Side-chain substitutions in a minibinder against a Clostridiaceae ferredoxin

The site on this ferredoxin posed a problem of mixed chemistry: a binder had to cover exposed aliphatic side chains while also accommodating an acidic helix, polar strand residues and nearby positive charges. All structures and binding effects described here were computed, and none was measured at the bench.

Target sequence: MKLSIEIANMKTNKDINNVKYAITVKEGILACEVKEKRVVSIVFDNYSLTKDDIIDAIEENGYIVTNVL

Starting design: SVMAEYLGYKEVIEEQGAQFKSFAENGEFDKLELYYNNFGDFMKRVVKRMKDPKLLALLKAAYDEVADAAKAALDAHNN

In silico complex, binder last:
Amino acid sequence: MKLSIEIANMKTNKDINNVKYAITVKEGILACEVKEKRVVSIVFDNYSLTKDDIIDAIEENGYIVTNVL
Amino acid sequence: SVMAEYLGYKEVIEEQGAQFKSFAENGEFDKLELYYNNFGDFMKRVVKRMKDPKLLALLKAAYDEVADAAKAALDAHNN
Repeated sequence: MKLSIEIANMKTNKDINNVKYAITVKEGILACEVKEKRVVSIVFDNYSLTKDDIIDAIEENGYIVTNVL
Repeated sequence: SVMAEYLGYKEVIEEQGAQFKSFAENGEFDKLELYYNNFGDFMKRVVKRMKDPKLLALLKAAYDEVADAAKAALDAHNN
């Protein structure tokens, strides 16, 4: 399953690395790529994870999800 | 800090408001509707995380102003 998310406060390379780490440590993530400065694209196994699980992980690390594209 | 969270959410609400106005001005009503619905979902997440009731009330007021304007633009287009 594919998910594209806009993250308002992902502005620096450190933010990108923090967000990617928060996502990729979860079991069931198949791919994670930053497409634009504030957009991350995620491929995941929907049997192991939900979209809400991924969004919650991002927000638990202090990042603000604004849009699911 | 709770104040830093509040300011972050407030900035997002204001940025979304400007974006909604731009979508309406450019005739991009499919995008406006998509982002308006996402804005509702964003606010549900704010309600879940913002623990200070006074700051949450300020965020709700700012959200309502932006959301009402977006809804009015969508309604005008659809009518």

The 79-residue binder began with Y9, V12 and E15 of helix 1 against the target, along with Y35, N38, F42, R45, K48 and R49 of helix 2. Each variant was compared with the parent, the best design up to that point. Substitutions always refer to the binder.

V12A shortened a helix 1 side chain that rested on target I64 and T66. It was predicted to improve binding and became the parent. A12 only grazed target A8, I64 and T66, but three contacts appeared elsewhere: a salt bridge from binder E11 to target K11, a hydrogen bond from binder Q16 to target N67, and packing of binder F42 on target T66. In this background, the smaller residue may have let its neighbors settle differently.

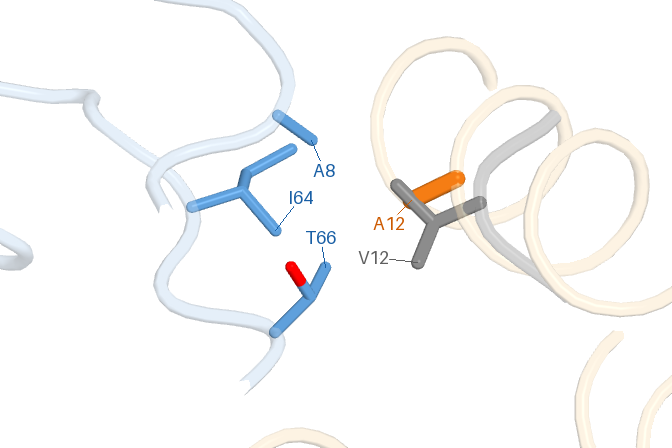
V12A beside target A8, I64 and T66, with the old side chain gray, the new one orange and target residues blue. These views use one predicted model apiece and draw its polar contacts as dashes; the text goes by what most predictions agree on, which may be fewer bonds.

P53A replaced a helix 3 proline that had no lasting contact with the target. Versus the parent, this variant was probably an equally good binder, and it was not retained. The alanine also lay away from the interface, which likely explained the indifference.

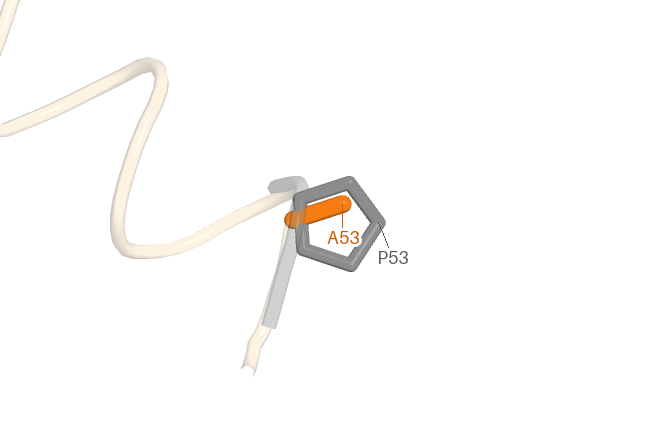
P53A, with no target residue near enough to be drawn.

G8E/F20M/P53A altered a helix 1 glycine that brushed target I64, plus two residues outside the interface. Predicted affinity rose, and all three substitutions were carried forward. E8 hydrogen-bonded to target N9, binder N38 gained a hydrogen bond to target N67, and binder Q16 traded its bond to N67 for packing on target T66. M20 and A53 made no steady contact. The new bonds may have helped, as may replacing a flexible glycine in a helix, but the contributions could not be separated.

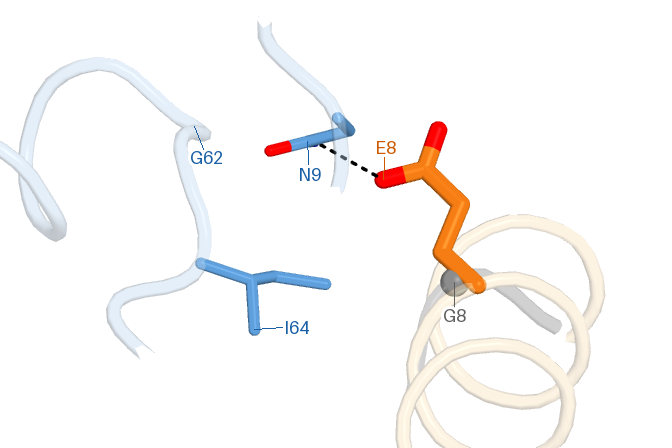
G8E with target N9, G62 and I64.

Q16N removed one methylene from the helix 1 glutamine lying against target T66. The model indicated that this greatly weakened binding, and the parent was kept. N16 hydrogen-bonded to target N67 instead, and binder R49 gained a salt bridge to target D56. These polar contacts apparently could not replace the packing allowed by the longer side chain, although asparagine's poorer fit to a helix may also have mattered.

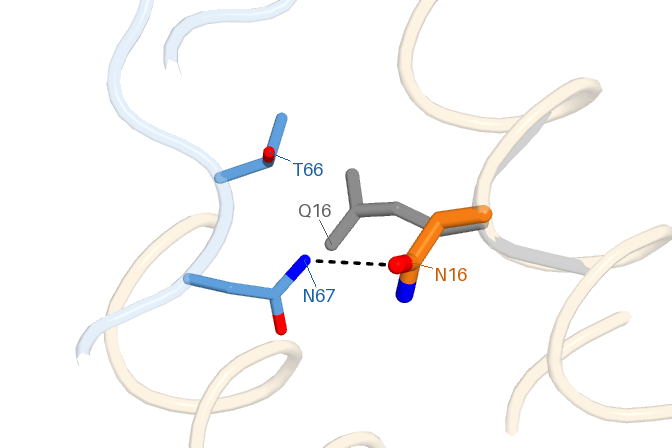
Q16N with target T66 and N67.

E15R/R45E reversed two charges. Binder E15 had formed a salt bridge with target R38, while binder R45 had packed on target I55, E59 and V65, paired with E59 and hydrogen-bonded to the V65 backbone. The combination was predicted to impair binding severely and was discarded. No reliable pose emerged. In the parent's geometry each new residue would have faced a like charge, making repulsion a plausible cause.

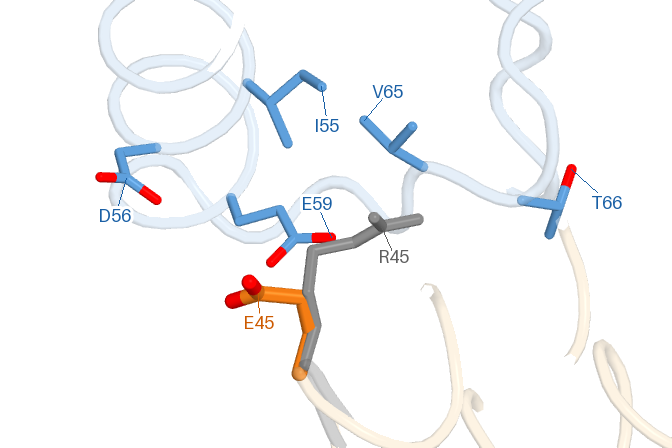
R45E laid onto the parent's pose, with target I55, D56, E59, V65 and T66.

Y9F/A12S/Q16H changed three helix 1 residues: Y9 packed on target I64, A12 lightly touched target A8, I64 and T66, and Q16 packed on T66. This variant was probably a far weaker binder than the parent and was dropped. The model could not place it with confidence. A hydroxyl beside a nonpolar patch at position 12, or a rigid ring at 16, may have been unfavorable, but neither was separated from the loss of the tyrosine hydroxyl.

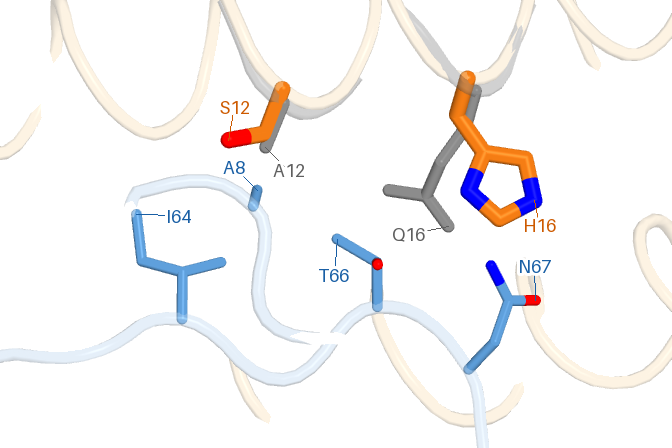
A12S and Q16H with target A8, I64, T66 and N67.

E8Q/E15I neutralized two helix 1 glutamates, one hydrogen-bonded to target N9 and the other paired with target R38. Computed affinity stayed about level, so the parent stood. Q8 only skimmed target N9 and I64, and I15 did the same at target A8 and R38. Meanwhile, binder Q19 gained a hydrogen bond to target E6, and binder Y35 packed against that residue. The glutamate contacts were thus either modest in value or offset by these additions.

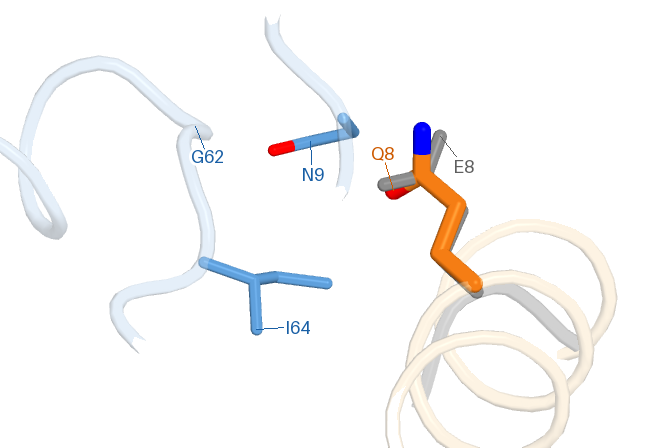
E8Q with target N9, G62 and I64.

E8D/A12R/Q16Y shortened the partner of target N9 and enlarged both the alanine near target A8, I64 and T66 and the glutamine on T66. The prediction was a large loss of binding, and the variant was set aside. It yielded no dependable pose. Arginine and tyrosine on successive helical turns may have crowded a surface that alanine and glutamine had fitted.

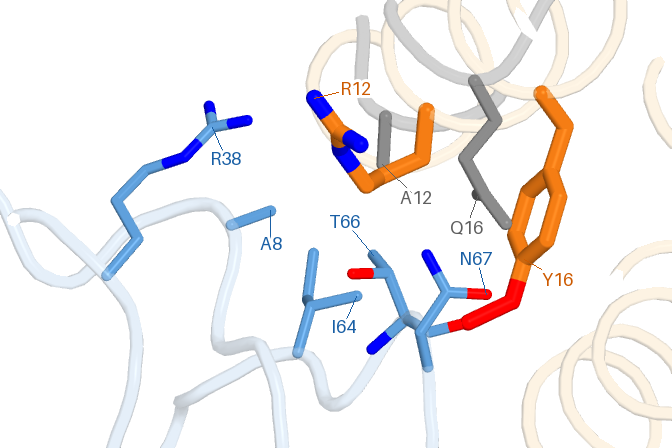
A12R and Q16Y with target A8, R38, I64, T66 and N67.

E8G/M43W/A53P removed the side chain bonded to target N9 and changed two residues, in helices 2 and 3, that did not contact the target. The set was predicted to leave binding essentially unchanged and was not adopted. G8 made only glancing contact with target I64, and W43 and P53 remained off the interface. Binder R45 lost its packing on target I55, while binder R49 paired with target D56. The bond to N9 again seemed dispensable, although compensation could not be excluded.

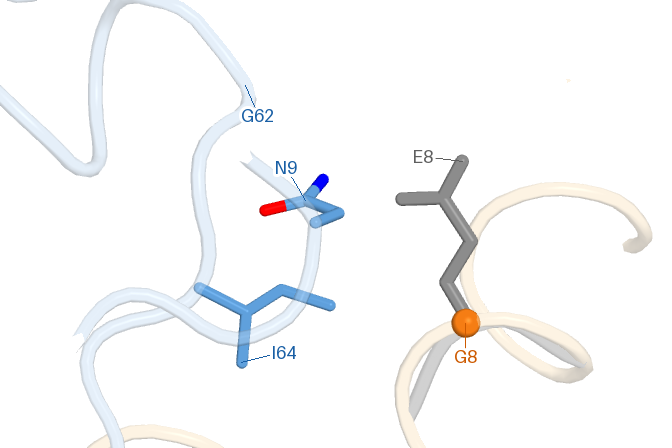
E8G with target N9, G62 and I64.

A12V/M43W restored valine where alanine had grazed target A8, I64 and T66, and put tryptophan at the noncontacting position 43. This variant was probably a stronger binder than the parent and replaced it. V12 packed on target A8 and I64, binder E8 added packing on target N9 and I64, and binder Q16 regained its bond to target N67. Binder F42 no longer packed on target T66, and W43 made no steady contact. Since removing valine had helped earlier, the preferred size at position 12 may have depended on its surroundings, and an indirect effect of W43 remained possible.

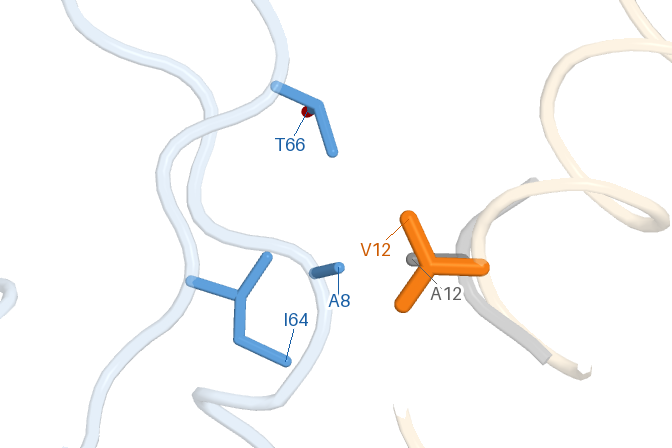
A12V with target A8, I64 and T66.

E11L/L34Y/R45H replaced a glutamate at the fringe of target K11, a helix 2 leucine resting on target L69, and the arginine engaging target I55, E59 and V65. Predicted affinity fell sharply, and the parent was retained. No trustworthy pose was obtained. Histidine, shorter and mostly neutral, would be unlikely to reproduce arginine's salt bridge and backbone bond together, though the other substitutions may have added to the loss.

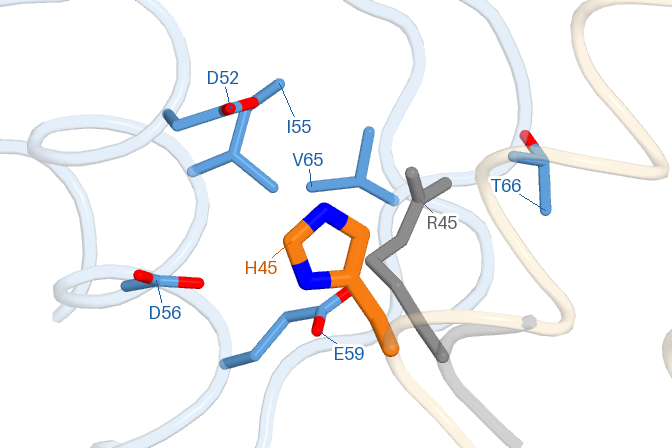
R45H with target D52, I55, D56, E59, V65 and T66.

N38Q/F42S changed two helix 2 residues. N38 had packed on target N67 and hydrogen-bonded both to it and to the target V68 backbone, while F42 had covered target I64. The model suggested much weaker binding, and the pair was rejected. Q38 kept the backbone bond and packed on N67 and V68 but no longer hydrogen-bonded to N67, and S42 merely brushed target V65. Binder Q16, Y35 and R45 also lost contacts with target N67, L69 and V65, respectively. Removing the ring and lengthening the amide may have loosened the whole face.

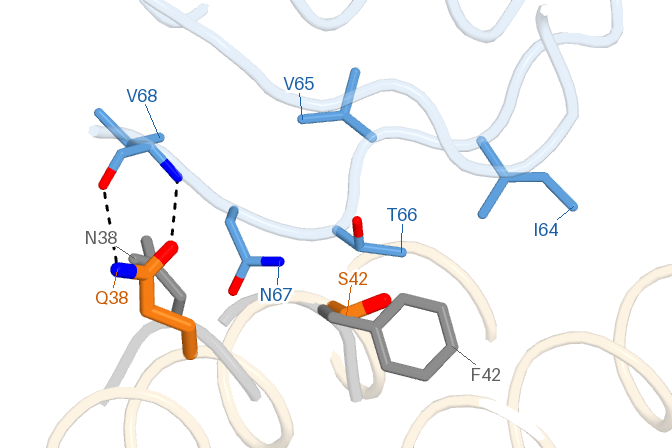
N38Q and F42S with target I64, V65, T66, N67 and V68.

Y35T/N38T/F42I altered those two positions, the partners of target N67, V68 and I64, along with the tyrosine lying across target N67 and L69. It was predicted to impair binding heavily and was not kept. Its placement on the target was uncertain. Three shorter or less bulky β-branched residues probably covered the target less well and may have destabilized helix 2.

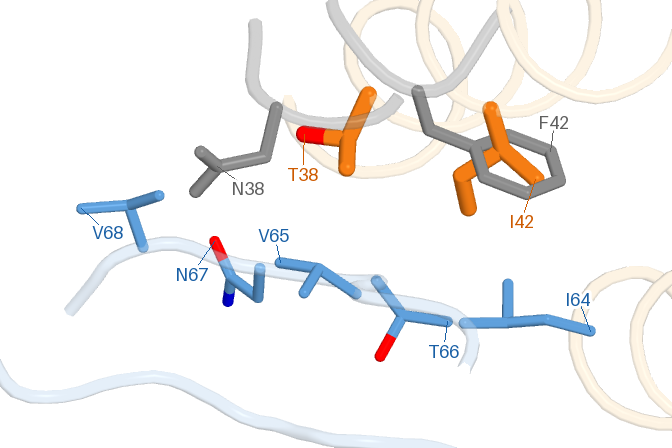
N38T and F42I with target I64, V65, T66, N67 and V68.

E8P/A18P placed prolines in helix 1, replacing the glutamate on target N9 and I64 and an alanine with no target contact. Relative to the parent, this was probably a much poorer binder, and it was discarded. P8 scarcely reached target I64, and P18 made no steady contact. Binder V12 shifted from target A8 to T66, while binder Q16 and R45 lost packing on target T66 and E59, respectively. Proline lacks the backbone NH that a helix needs, so distortion was a likely cause.

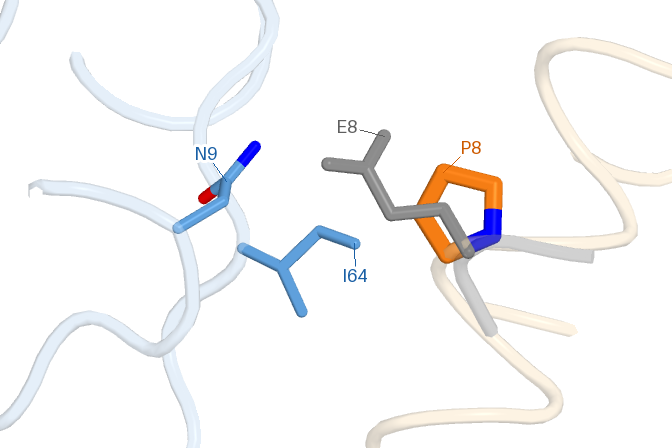
E8P with target N9 and I64.

E8D/Y35L trimmed the glutamate contacting target N9 and I64 and removed the ring covering target N67 and L69. Computed affinity dropped steeply, leaving the parent in place. D8 packed on I64 without bonding to N9, and L35 made only faint contact with N67. Binder V12 left target A8 and I64 for T66, and binder Q16 lost its packing on T66, although binder K48 paired with target D56. Because position 8 had earlier tolerated glutamine and glycine, the missing tyrosine was the likelier cause, but it was not isolated.

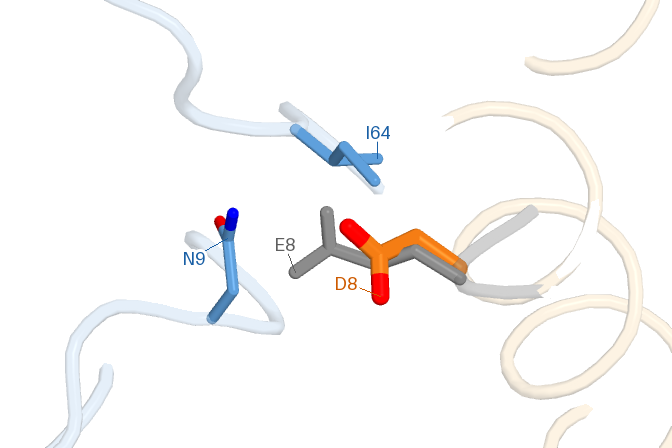
E8D with target N9 and I64.

E15Y/L34F/R45L put uncharged residues in place of the salt-bridge partners of target R38 and E59 and enlarged the leucine on target L69. Binding was expected to be greatly weakened, and the variant was dropped. The model found no convincing pose. Leucine at 45 might have preserved some nonpolar packing, but it could offer neither a charge to target E59 nor a side-chain hydrogen bond to the target V65 backbone.

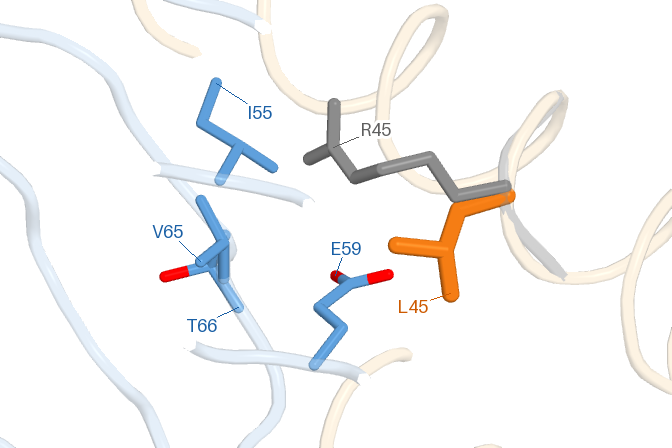
R45L laid onto the parent's pose, with target I55, E59, V65 and T66.

N38H/R45W introduced rings at the two residues that hydrogen-bonded to the target backbone, at V68 and V65 respectively. The pair was predicted to impair binding profoundly and was not adopted. No pose could be assigned with confidence. Rigid rings probably could not present donors in the same geometry, and tryptophan also removed the charge facing target E59.

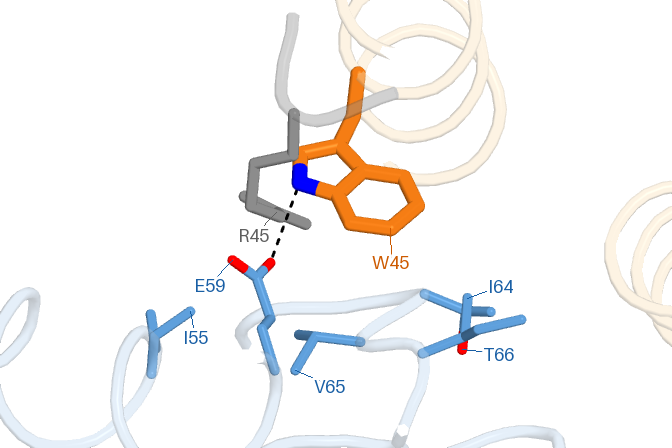
R45W with target I55, E59, I64, V65 and T66.

The best design overall was the product of the A12V/M43W step and differed from the start by G8E/F20M/M43W/P53A. It was predicted to bind far better than the starting design, with a confidently modelled interface. Only E8 among the changed residues touched the target, so direct contacts explained the gain only in part.

Final design: SVMAEYLEYKEVIEEQGAQMKSFAENGEFDKLELYYNNFGDFWKRVVKRMKDAKLLALLKAAYDEVADAAKAALDAHNN

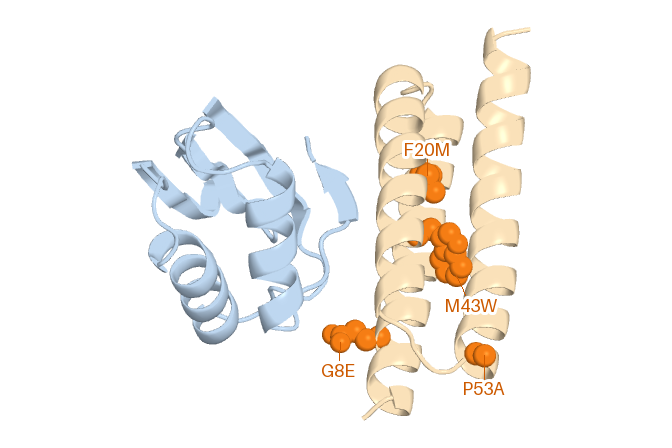
The final complex, with the target pale blue, the binder pale orange and side chains differing from the start as orange spheres.

The predictions favored a binder that combined nonpolar cover with hydrogen bonds to the target backbone. On helix 2, this meant arginine at 45 for target E59 and V65, asparagine at 38 for target N67 and V68, and aromatic residues at 35 and 42 over target L69 and I64, with binder L34 and R49 in support. Every variant altering 35, 38, 42 or 45 fared much worse, though always with other substitutions present. On helix 1, the model favored glutamine at 16 against target T66, the clearest single-position preference, and a small nonpolar residue at 12, with binder Y9 retained beside target I64. The glutamates at 8 and 15 appeared more replaceable. The predictions argued against like charges across the interface, prolines within helix 1, bulky residues at 12 and 16, and shortening the side chains that reached the target strand.